# A nanobody against the helical face of SdhE

The target is the FAD assembly factor SdhE from Alphaproteobacteria: MAGHMNRELLLKEVKYRASYRGTLELDNVCRSLLPHLESLDDAELAAIAELLQQGENHLMSWLVEGGDVPEEWQLQVGLVRHFFKNRDKAVA

The starting binder is a nanobody of 120 residues: QVQLQESGGGLVQAGGSLRLSCAASGSIFRLSRMGWYRQAPGKQRELVAAIDIGGVAEYANSVKGRFTISRDNAANTVYLQMNSLKPEDTAVYYCNVDRLVGARRTEDYWGQGTQVTVSS

Modelled complex:
């Protein structure tokens, strides 16, 4: 029940937050998520949605500037970095 | 629901090499950390190596430079190449998957273990 309602809302939210960030660098990294959103399961989507709600300075540090990533965010940041590193390759 | 199947353990002389494999049955886990822990008799289980979907690896200090972890995301499989083996590497090696199952919650999955014995 909650998964279906939450998924539609989460997809919409993640698409928006990945598309419109405060800097060009962060915008480019986050937009690398867009081709993969429909293939994420509900837990993955929820985790990414929560990451993208973190502050701009934190996301810049973690995703762009190579700063230390808190343990609770390491998996999500790793996934975004993975998509960005492979953004010009076929989706596996 | 996740089952982990290890292979590649055995008996080897000091200085030798082994390669461990662990295949996960089930869905591909993008938000997961796959890796290896080991436990020798009378000792606590310790991290050996772990790797995320992006290829970022972590190693115990005792194995750095000798062991290499890798991950085949399409096959849902993690490998541990163990070179320059020492008697102190003797242990049961456990495959582990630490998977994100909610926005911030994780669950651990463990294999049955495979024995690695390094003779002098």
């Amino acid at each position: 029940m909650a998964g279906h309602m939450n998924r539609e809302l989460l997809l919409k939210e993640v698409k928006y937050r990945a598309s419109y960030r405060g800097t060009l660098e962060l915008d480019n990294v986050c937009r690398s998520l867009l081709p993969h959103l429909e293939s994420l399961d509900d837990a993955e989507l929820a985790a990414i949605a929560e990451l993208l709600q973190q502050g701009e300075n934190h996301l810049m540090s973690w995703l762009v500037e190579g700063g230390d990533v808190p343990e609770e965010w390491q998996l999500q940041v790793g996934l975004v970095r993975h998509f960005f590193k492979n953004r010009d390759k076929a989706v596996a | 629901q996740v089952q982990l199947q290890e292979s590649g353990g055995g008996l080897v002389q000091a200085g030798g090499s082994l390669r461990l494999s662990c295949a996960a049955s089930g869905s591909i886990f993008r938000l997961s950390r796959m890796g290896w822990y080991r436990q020798a008799p009378g000792k606590q289980r310790e991290l050996v190596a772990a790797i995320d979907i992006g290829g970022v690896a972590e190693y115990a200090n005792s194995v750095k430079g000798r062991f290499t972890i890798s991950r085949d995301n399409a096959a849902n499989t993690v490998y541990l190449q163990m070179n320059s083996l020492k008697p102190e590497d003797t242990a049961v090696y456990y495959c582990n998957v630490d998977r994100l199952v909610g926005a911030r919650r994780t669950e651990d999955y463990w294999g049955q273990g495979t024995q690695v014995t390094v003779s002098s």

The site is mostly helical. One stretch of the target presents the acidic E44 and E50 around A46 and A47, while another offers the hydrophobic L75 and L79, followed by H82 and K85. In the starting nanobody, numbered sequentially, R30 of CDR1 pairs with target E44, and R104 of CDR3 with target E50. Binder residues L31, I53 and L100 cover the leucine patch.

All structures and binding effects here are computed rather than measured, and may be mistaken. Each variant is built from and compared with the incumbent, the best design so far.

## The surface around target L75 and L79

Predicted binding after D98->E is stronger. In CDR3, the aspartate only grazes the target's L75, and the longer glutamate brings its negative charge near the target's E71. Like charges ordinarily repel, so the contacts do not explain the gain. This variant becomes the incumbent.

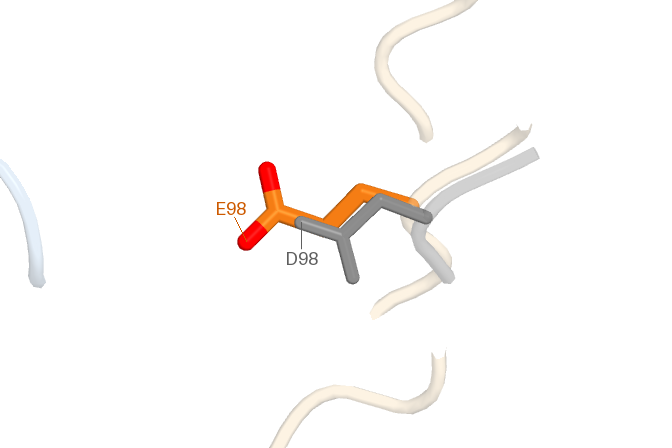
D98->E, with no target residue near enough to draw; close-ups show old side chains in gray, new ones in orange and target residues in blue. Dashes in these pictures mark polar contacts in a single prediction; only those that persist from model to model count as bonds in the text.

For I53->V, in CDR2, the computed binding shows no clear change. Valine keeps isoleucine's packing against target L79 and H82 and adds a backbone hydrogen bond to H82, while binder L31 gains contact with target Q76. Either branched hydrophobic residue seems able to cover this surface. The incumbent keeps I53.

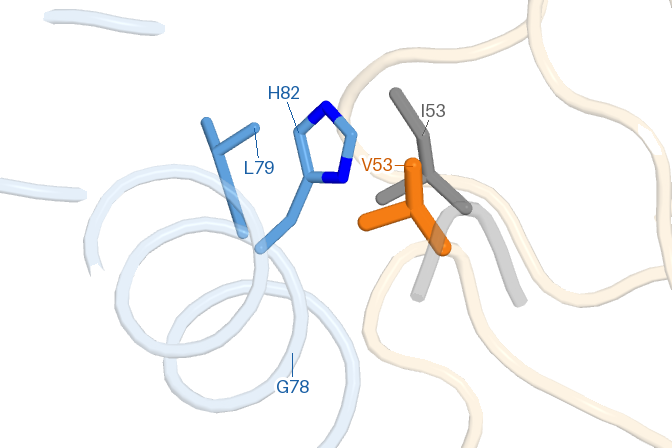
I53->V beside target G78, L79 and H82.

The predicted effect of R30->Q + L31->V + I53->H, judged against the incumbent, is a reduction in binding. In the incumbent, R30 forms a salt bridge with target E44 and a hydrogen bond to the backbone of target S39, while L31 and I53 lie against the leucine patch. The variant has no reliable pose. Glutamine's lack of charge may matter, but the three mutations cannot be separated.

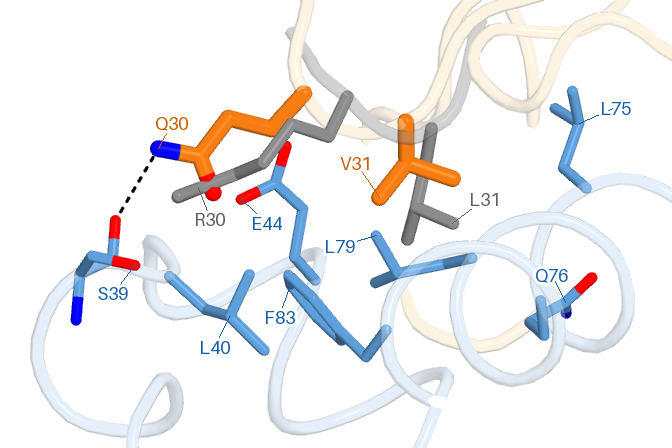
R30->Q and L31->V near target S39, E44, L75 and L79.

Binding after I53->K + R99->Q + L100->I is predicted to be much weaker. Binder R99 has no stable contact at this stage, whereas L100 rests on target L75 and Q76. Lysine puts a charge where I53 meets target L79, and isoleucine branches closer to the backbone than leucine. Either could spoil the packing, but no dependable pose emerges to show it.

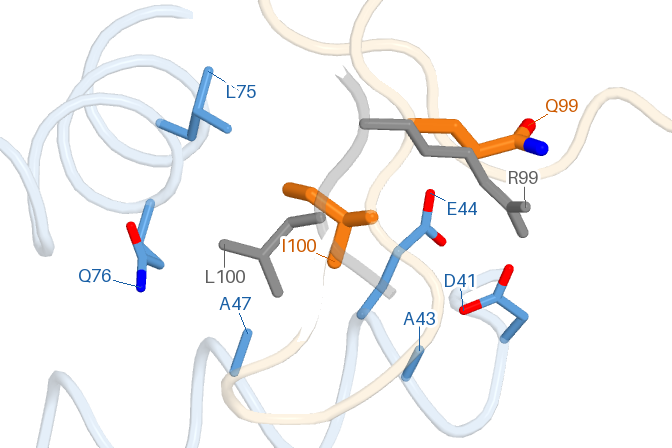
L100->I and R99->Q, laid onto the incumbent's pose, near target D41, E44, A47, L75 and Q76.

With R30->M + L31->N + I53->P, expected binding moves downward. Methionine cannot maintain the salt bridge to target E44, asparagine brings a polar amide to the leucine patch, and proline restricts the CDR2 backbone. These are only possible causes, since the variant's placement is uncertain. The incumbent stays.

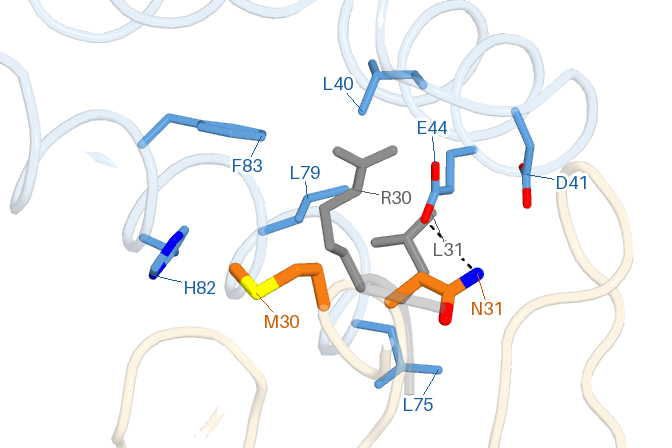
R30->M and L31->N near target E44, L75, L79 and F83.

Against the incumbent, the modelled effect of L31->A is an improvement in binding. Leucine touches target E44, L75 and L79. Alanine gives up the contacts with the leucines, stays against E44 and forms a backbone hydrogen bond to it. A small side chain may let CDR1 settle more comfortably, which would outweigh the lost hydrophobic contact. A31 is carried forward.

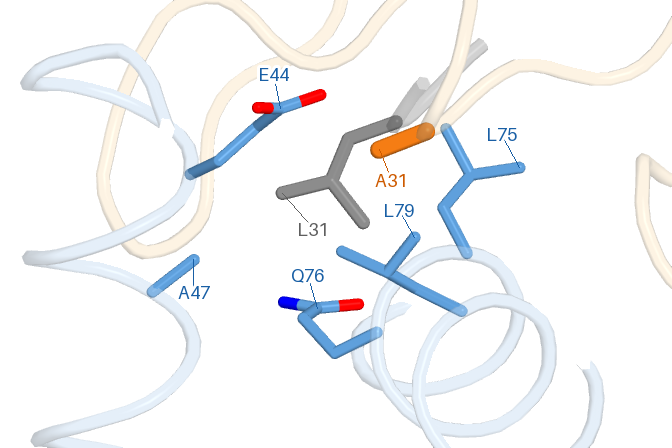
L31->A among target E44, A47, L75, Q76 and L79.

## Target Q74 and the flanks of the site

Predicted binding after R33->I is weaker. The CDR1 arginine hydrogen-bonds to target Q74 and lies along target L75, and isoleucine keeps only the latter contact. In CDR3, T106 gains packing on L75, but R104 loses its packing on target E50. A short hydrophobic branch appears to be a poor substitute for a long, charged side chain here, and R33 stays.

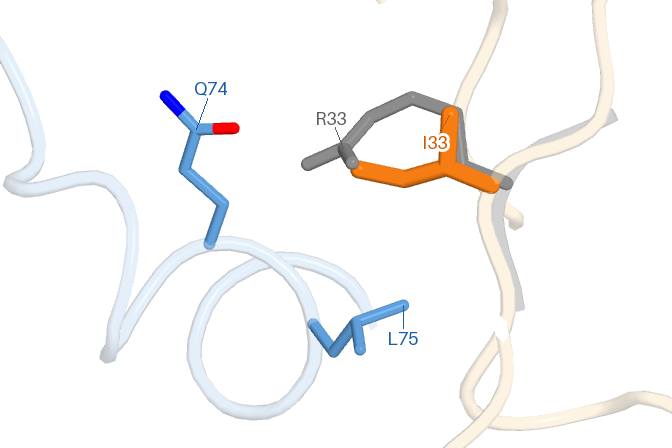
R33->I beside target Q74 and L75.

For S32->G + G54->A + A103->P, computed binding rises sharply. Position 32 only brushes target L75, before and after. In CDR2, G54 is scarcely in contact, whereas A54 sits against target R81 and H82 and makes a backbone hydrogen bond to target K85. In CDR3, P103 keeps alanine's contact with target A46 and its backbone hydrogen bond to target Q76, and adds packing on target E50.

Elsewhere, binder R99 gains a salt bridge to target D41, and T106 meets target L75. Binder R30 leaves target L79 and F83 to lie against E44, and A31 loses its backbone hydrogen bond. Closer packing and a stiffer CDR3 are plausible reasons for the gain, though no single mutation can be credited. All three enter the incumbent.

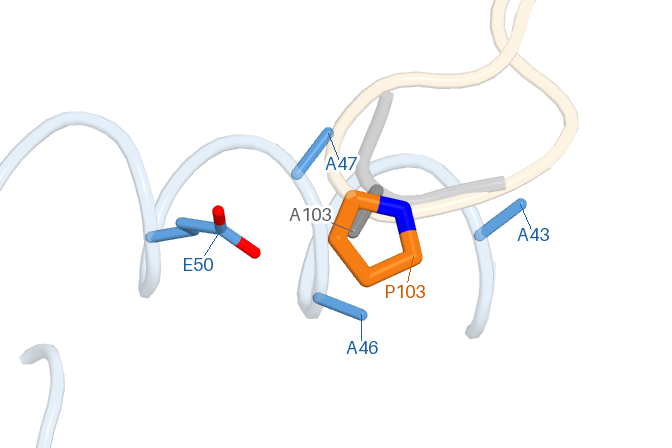
A103->P beside target A43, A46, A47 and E50.

The predicted effect of A54->Q + L100->R + V101->P is a large reduction in binding. In the incumbent, L100 nestles among target E44, A47, L75 and Q76, while V101 skims target A43. Arginine may be hard to bury in leucine's place, glutamine may crowd the CDR2 contact, and proline may bend CDR3. With no trustworthy pose, the cause stays open.

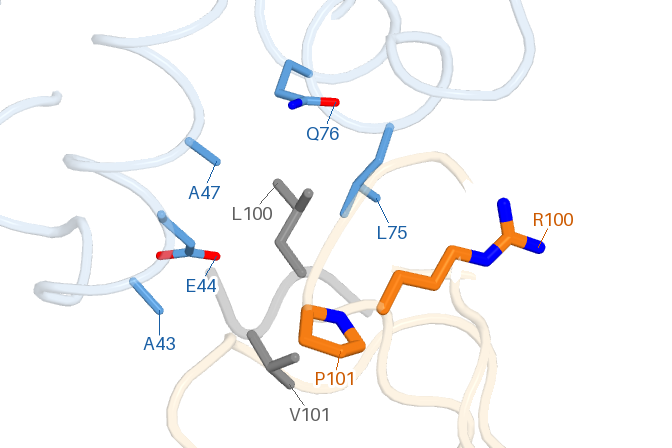
L100->R and V101->P near target A43, E44, A47, L75 and Q76.

Binding after R33->I, now made in the updated incumbent, is predicted to be much weaker. Isoleucine again keeps the contact with target L75 and loses the hydrogen bond to target Q74. The preference for arginine thus holds in both backgrounds, although the contacts do not explain why the penalty is larger here.

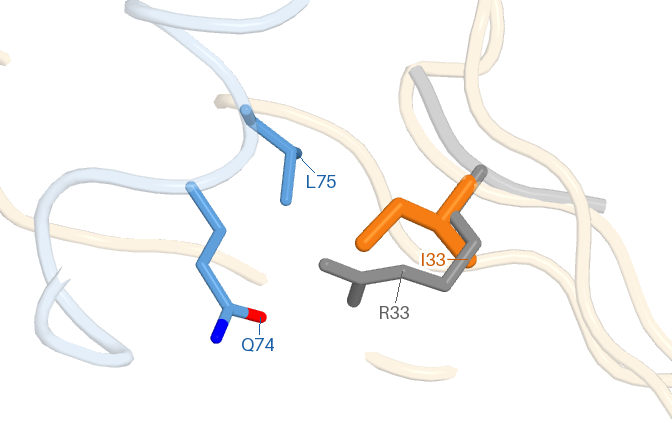
R33->I in the updated incumbent, beside target Q74 and L75.

## The acidic side of the site and the CDR2 edge

With R30->Y + R99->V + R104->N, expected binding falls steeply. These arginines pair with target E44, D41 and E50, respectively, and all those salt bridges disappear as the nanobody adopts a different pose. Y30 lies against target L40, L79, H82 and F83, V99 has no lasting contact, and N104 hydrogen-bonds to target R81. The new aromatic packing apparently cannot replace the charge pairing, though each arginine's share is unknown.

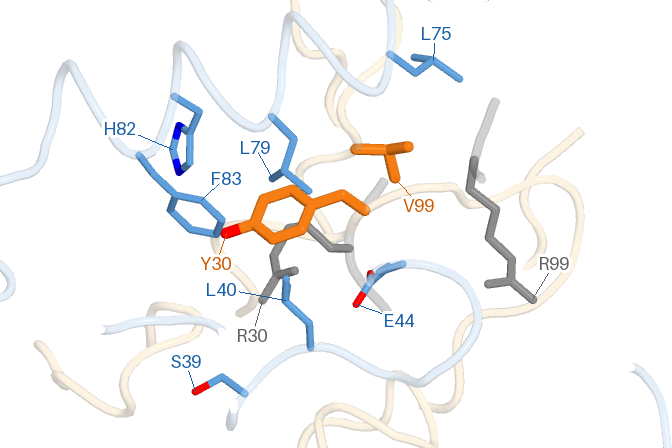
R30->Y and R99->V near target S39, L40, E44, L79, H82 and F83.

Judged against the incumbent, the modelled effect of I53->T + R99->K + L100->P is a large loss of binding. Threonine brings a hydroxyl to where I53 covers target G78, L79 and H82. Lysine keeps the charge that pairs with target D41, but proline shortens the side chain at 100 and constrains its backbone. Poorer hydrophobic coverage is a reasonable guess, as the variant cannot be placed with confidence.

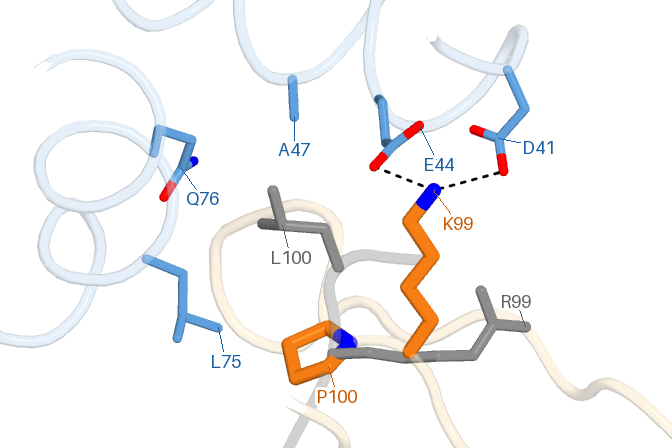
L100->P and R99->K near target D41, E44, A47, L75 and Q76.

Predicted binding after A54->I is much weaker. Isoleucine still touches target R81 and H82, but the backbone hydrogen bond to target K85 is gone. Its bulk probably holds CDR2 away from the helix, which suggests there is room here for little more than a methyl group. A54 stays.

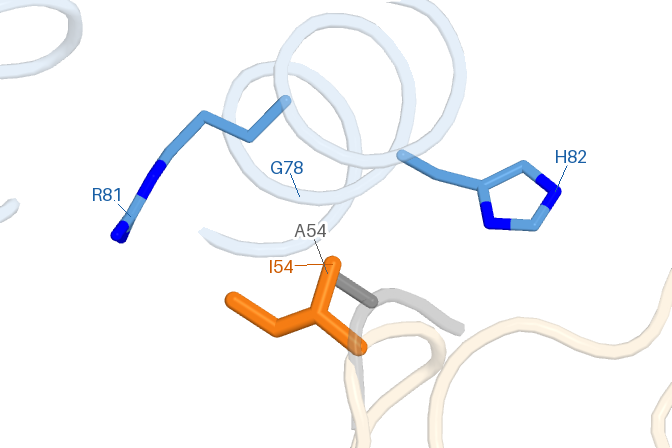
A54->I beside target G78, R81 and H82.

## CDR1 and CDR3 between the helices

For R30->H + G32->I + R33->W, computed binding drops sharply. The mutations remove the arginine that engages target S39 and E44, along with the one that reaches target Q74, and add a branched side chain near target L75. Lost charge and crowding within CDR1 could both contribute, but the model gives no reliable pose.

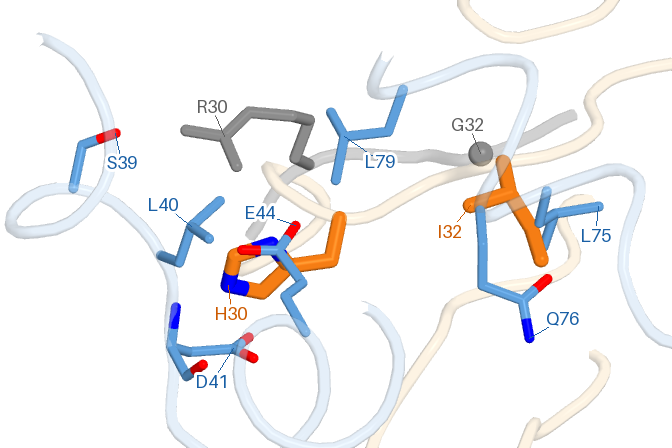
R30->H and G32->I, laid onto the incumbent's pose, near target S39, E44, L75 and L79.

The predicted effect of V101->L is a large reduction in binding. Both side chains make only glancing contact with target A43, yet binder P103 loses its backbone hydrogen bond to target Q76. Valine, branched next to the backbone, may help hold CDR3 in shape. A residue can apparently matter while contributing little contact of its own.

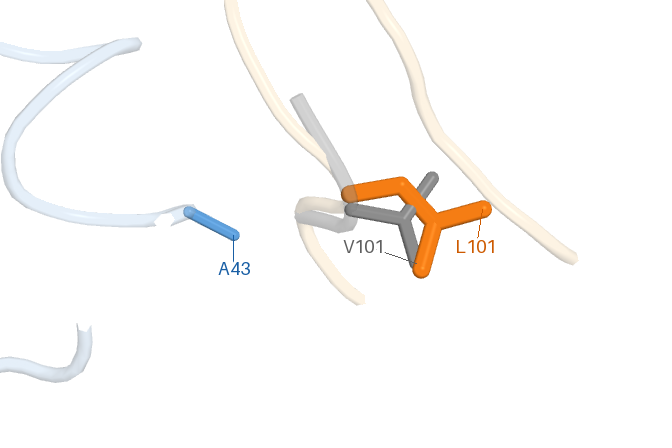
V101->L beside target A43.

Binding after E98->I + L100->W + V101->F is expected to be much weaker. In the incumbent, E98 now rests on target L75 and L100 fills the space between the helices. The aromatic rings may be too large for this part of CDR3, and the variant has no dependable pose. The loss agrees with the sensitivity of position 101 but cannot be assigned to it.

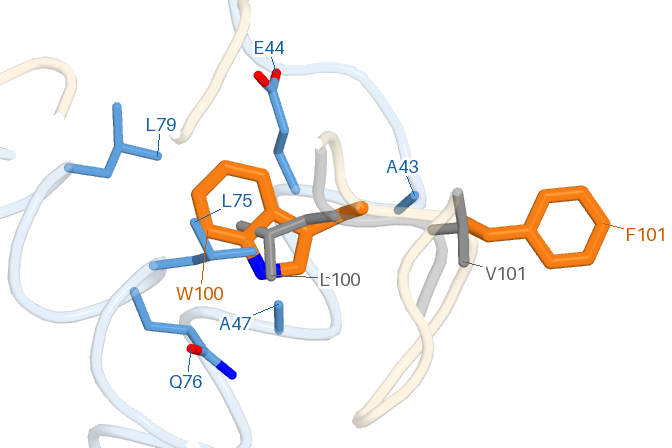
L100->W and V101->F near target A43, E44, A47, L75, Q76 and L79.

With R33->Y, modelled binding moves far downward. Tyrosine keeps both the hydrogen bond to target Q74 and the contact with target L75, and also lies against Q74, while binder R30 loses its hydrogen bond to target S39. A bond to Q74 is therefore not enough. Arginine's charge or flexibility, which both tyrosine and isoleucine lack, may be what suits this position.

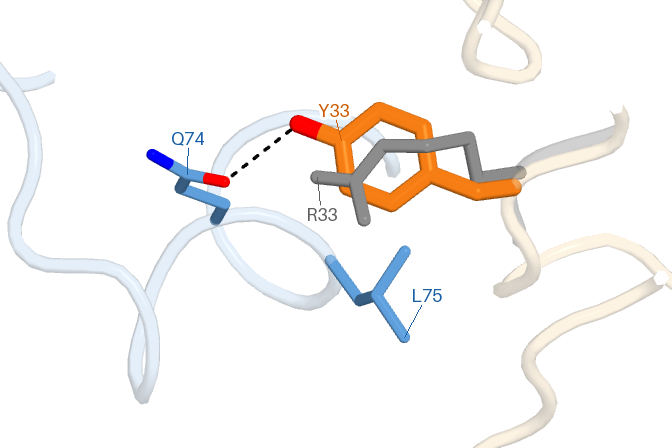
R33->Y beside target Q74 and L75.

## What the site asks of a binder

The best design carries L31->A + S32->G + G54->A + D98->E + A103->P. Its interface is modelled with confidence, and it is predicted to bind much more strongly than the starting nanobody.

Its sequence is: QVQLQESGGGLVQAGGSLRLSCAASGSIFRAGRMGWYRQAPGKQRELVAAIDIAGVAEYANSVKGRFTISRDNAANTVYLQMNSLKPEDTAVYYCNVERLVGPRRTEDYWGQGTQVTVSS

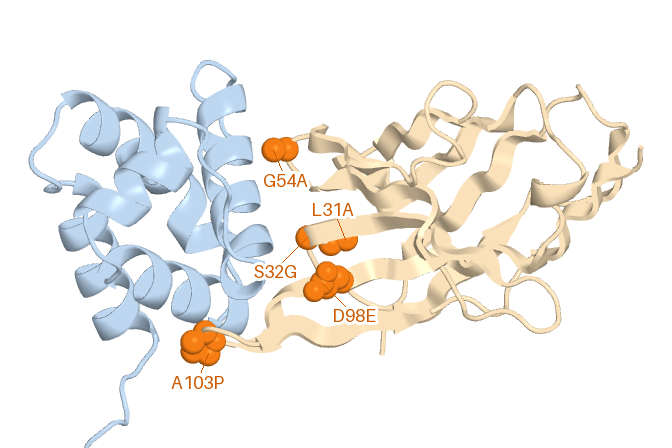
The final complex, with the target in pale blue, the binder in pale orange and side chains that differ from the start as orange spheres.

The predictions favor a modest hydrophobic core bordered by arginines. Binder L100 fits against target A47, L75 and Q76, and I53 covers target L79 and H82, where valine served about equally well in an earlier incumbent. Binder R30, R99 and R104 meet the target's acidic E44, D41 and E50, although they are replaced only in combinations. The evidence is more direct for R33, at target Q74 and L75.

Close to the helices, the predictions favor compact residues: alanine at binder positions 31 and 54, and valine at 101. Glutamate is preferred to aspartate at 98 for unclear reasons, while G32 and P103 are supported only together with A54. The changes to avoid are added bulk at 54 or 101, isoleucine or tyrosine at 33, and combinations that strip away the arginines or disturb the hydrophobic pair at 53 and 100.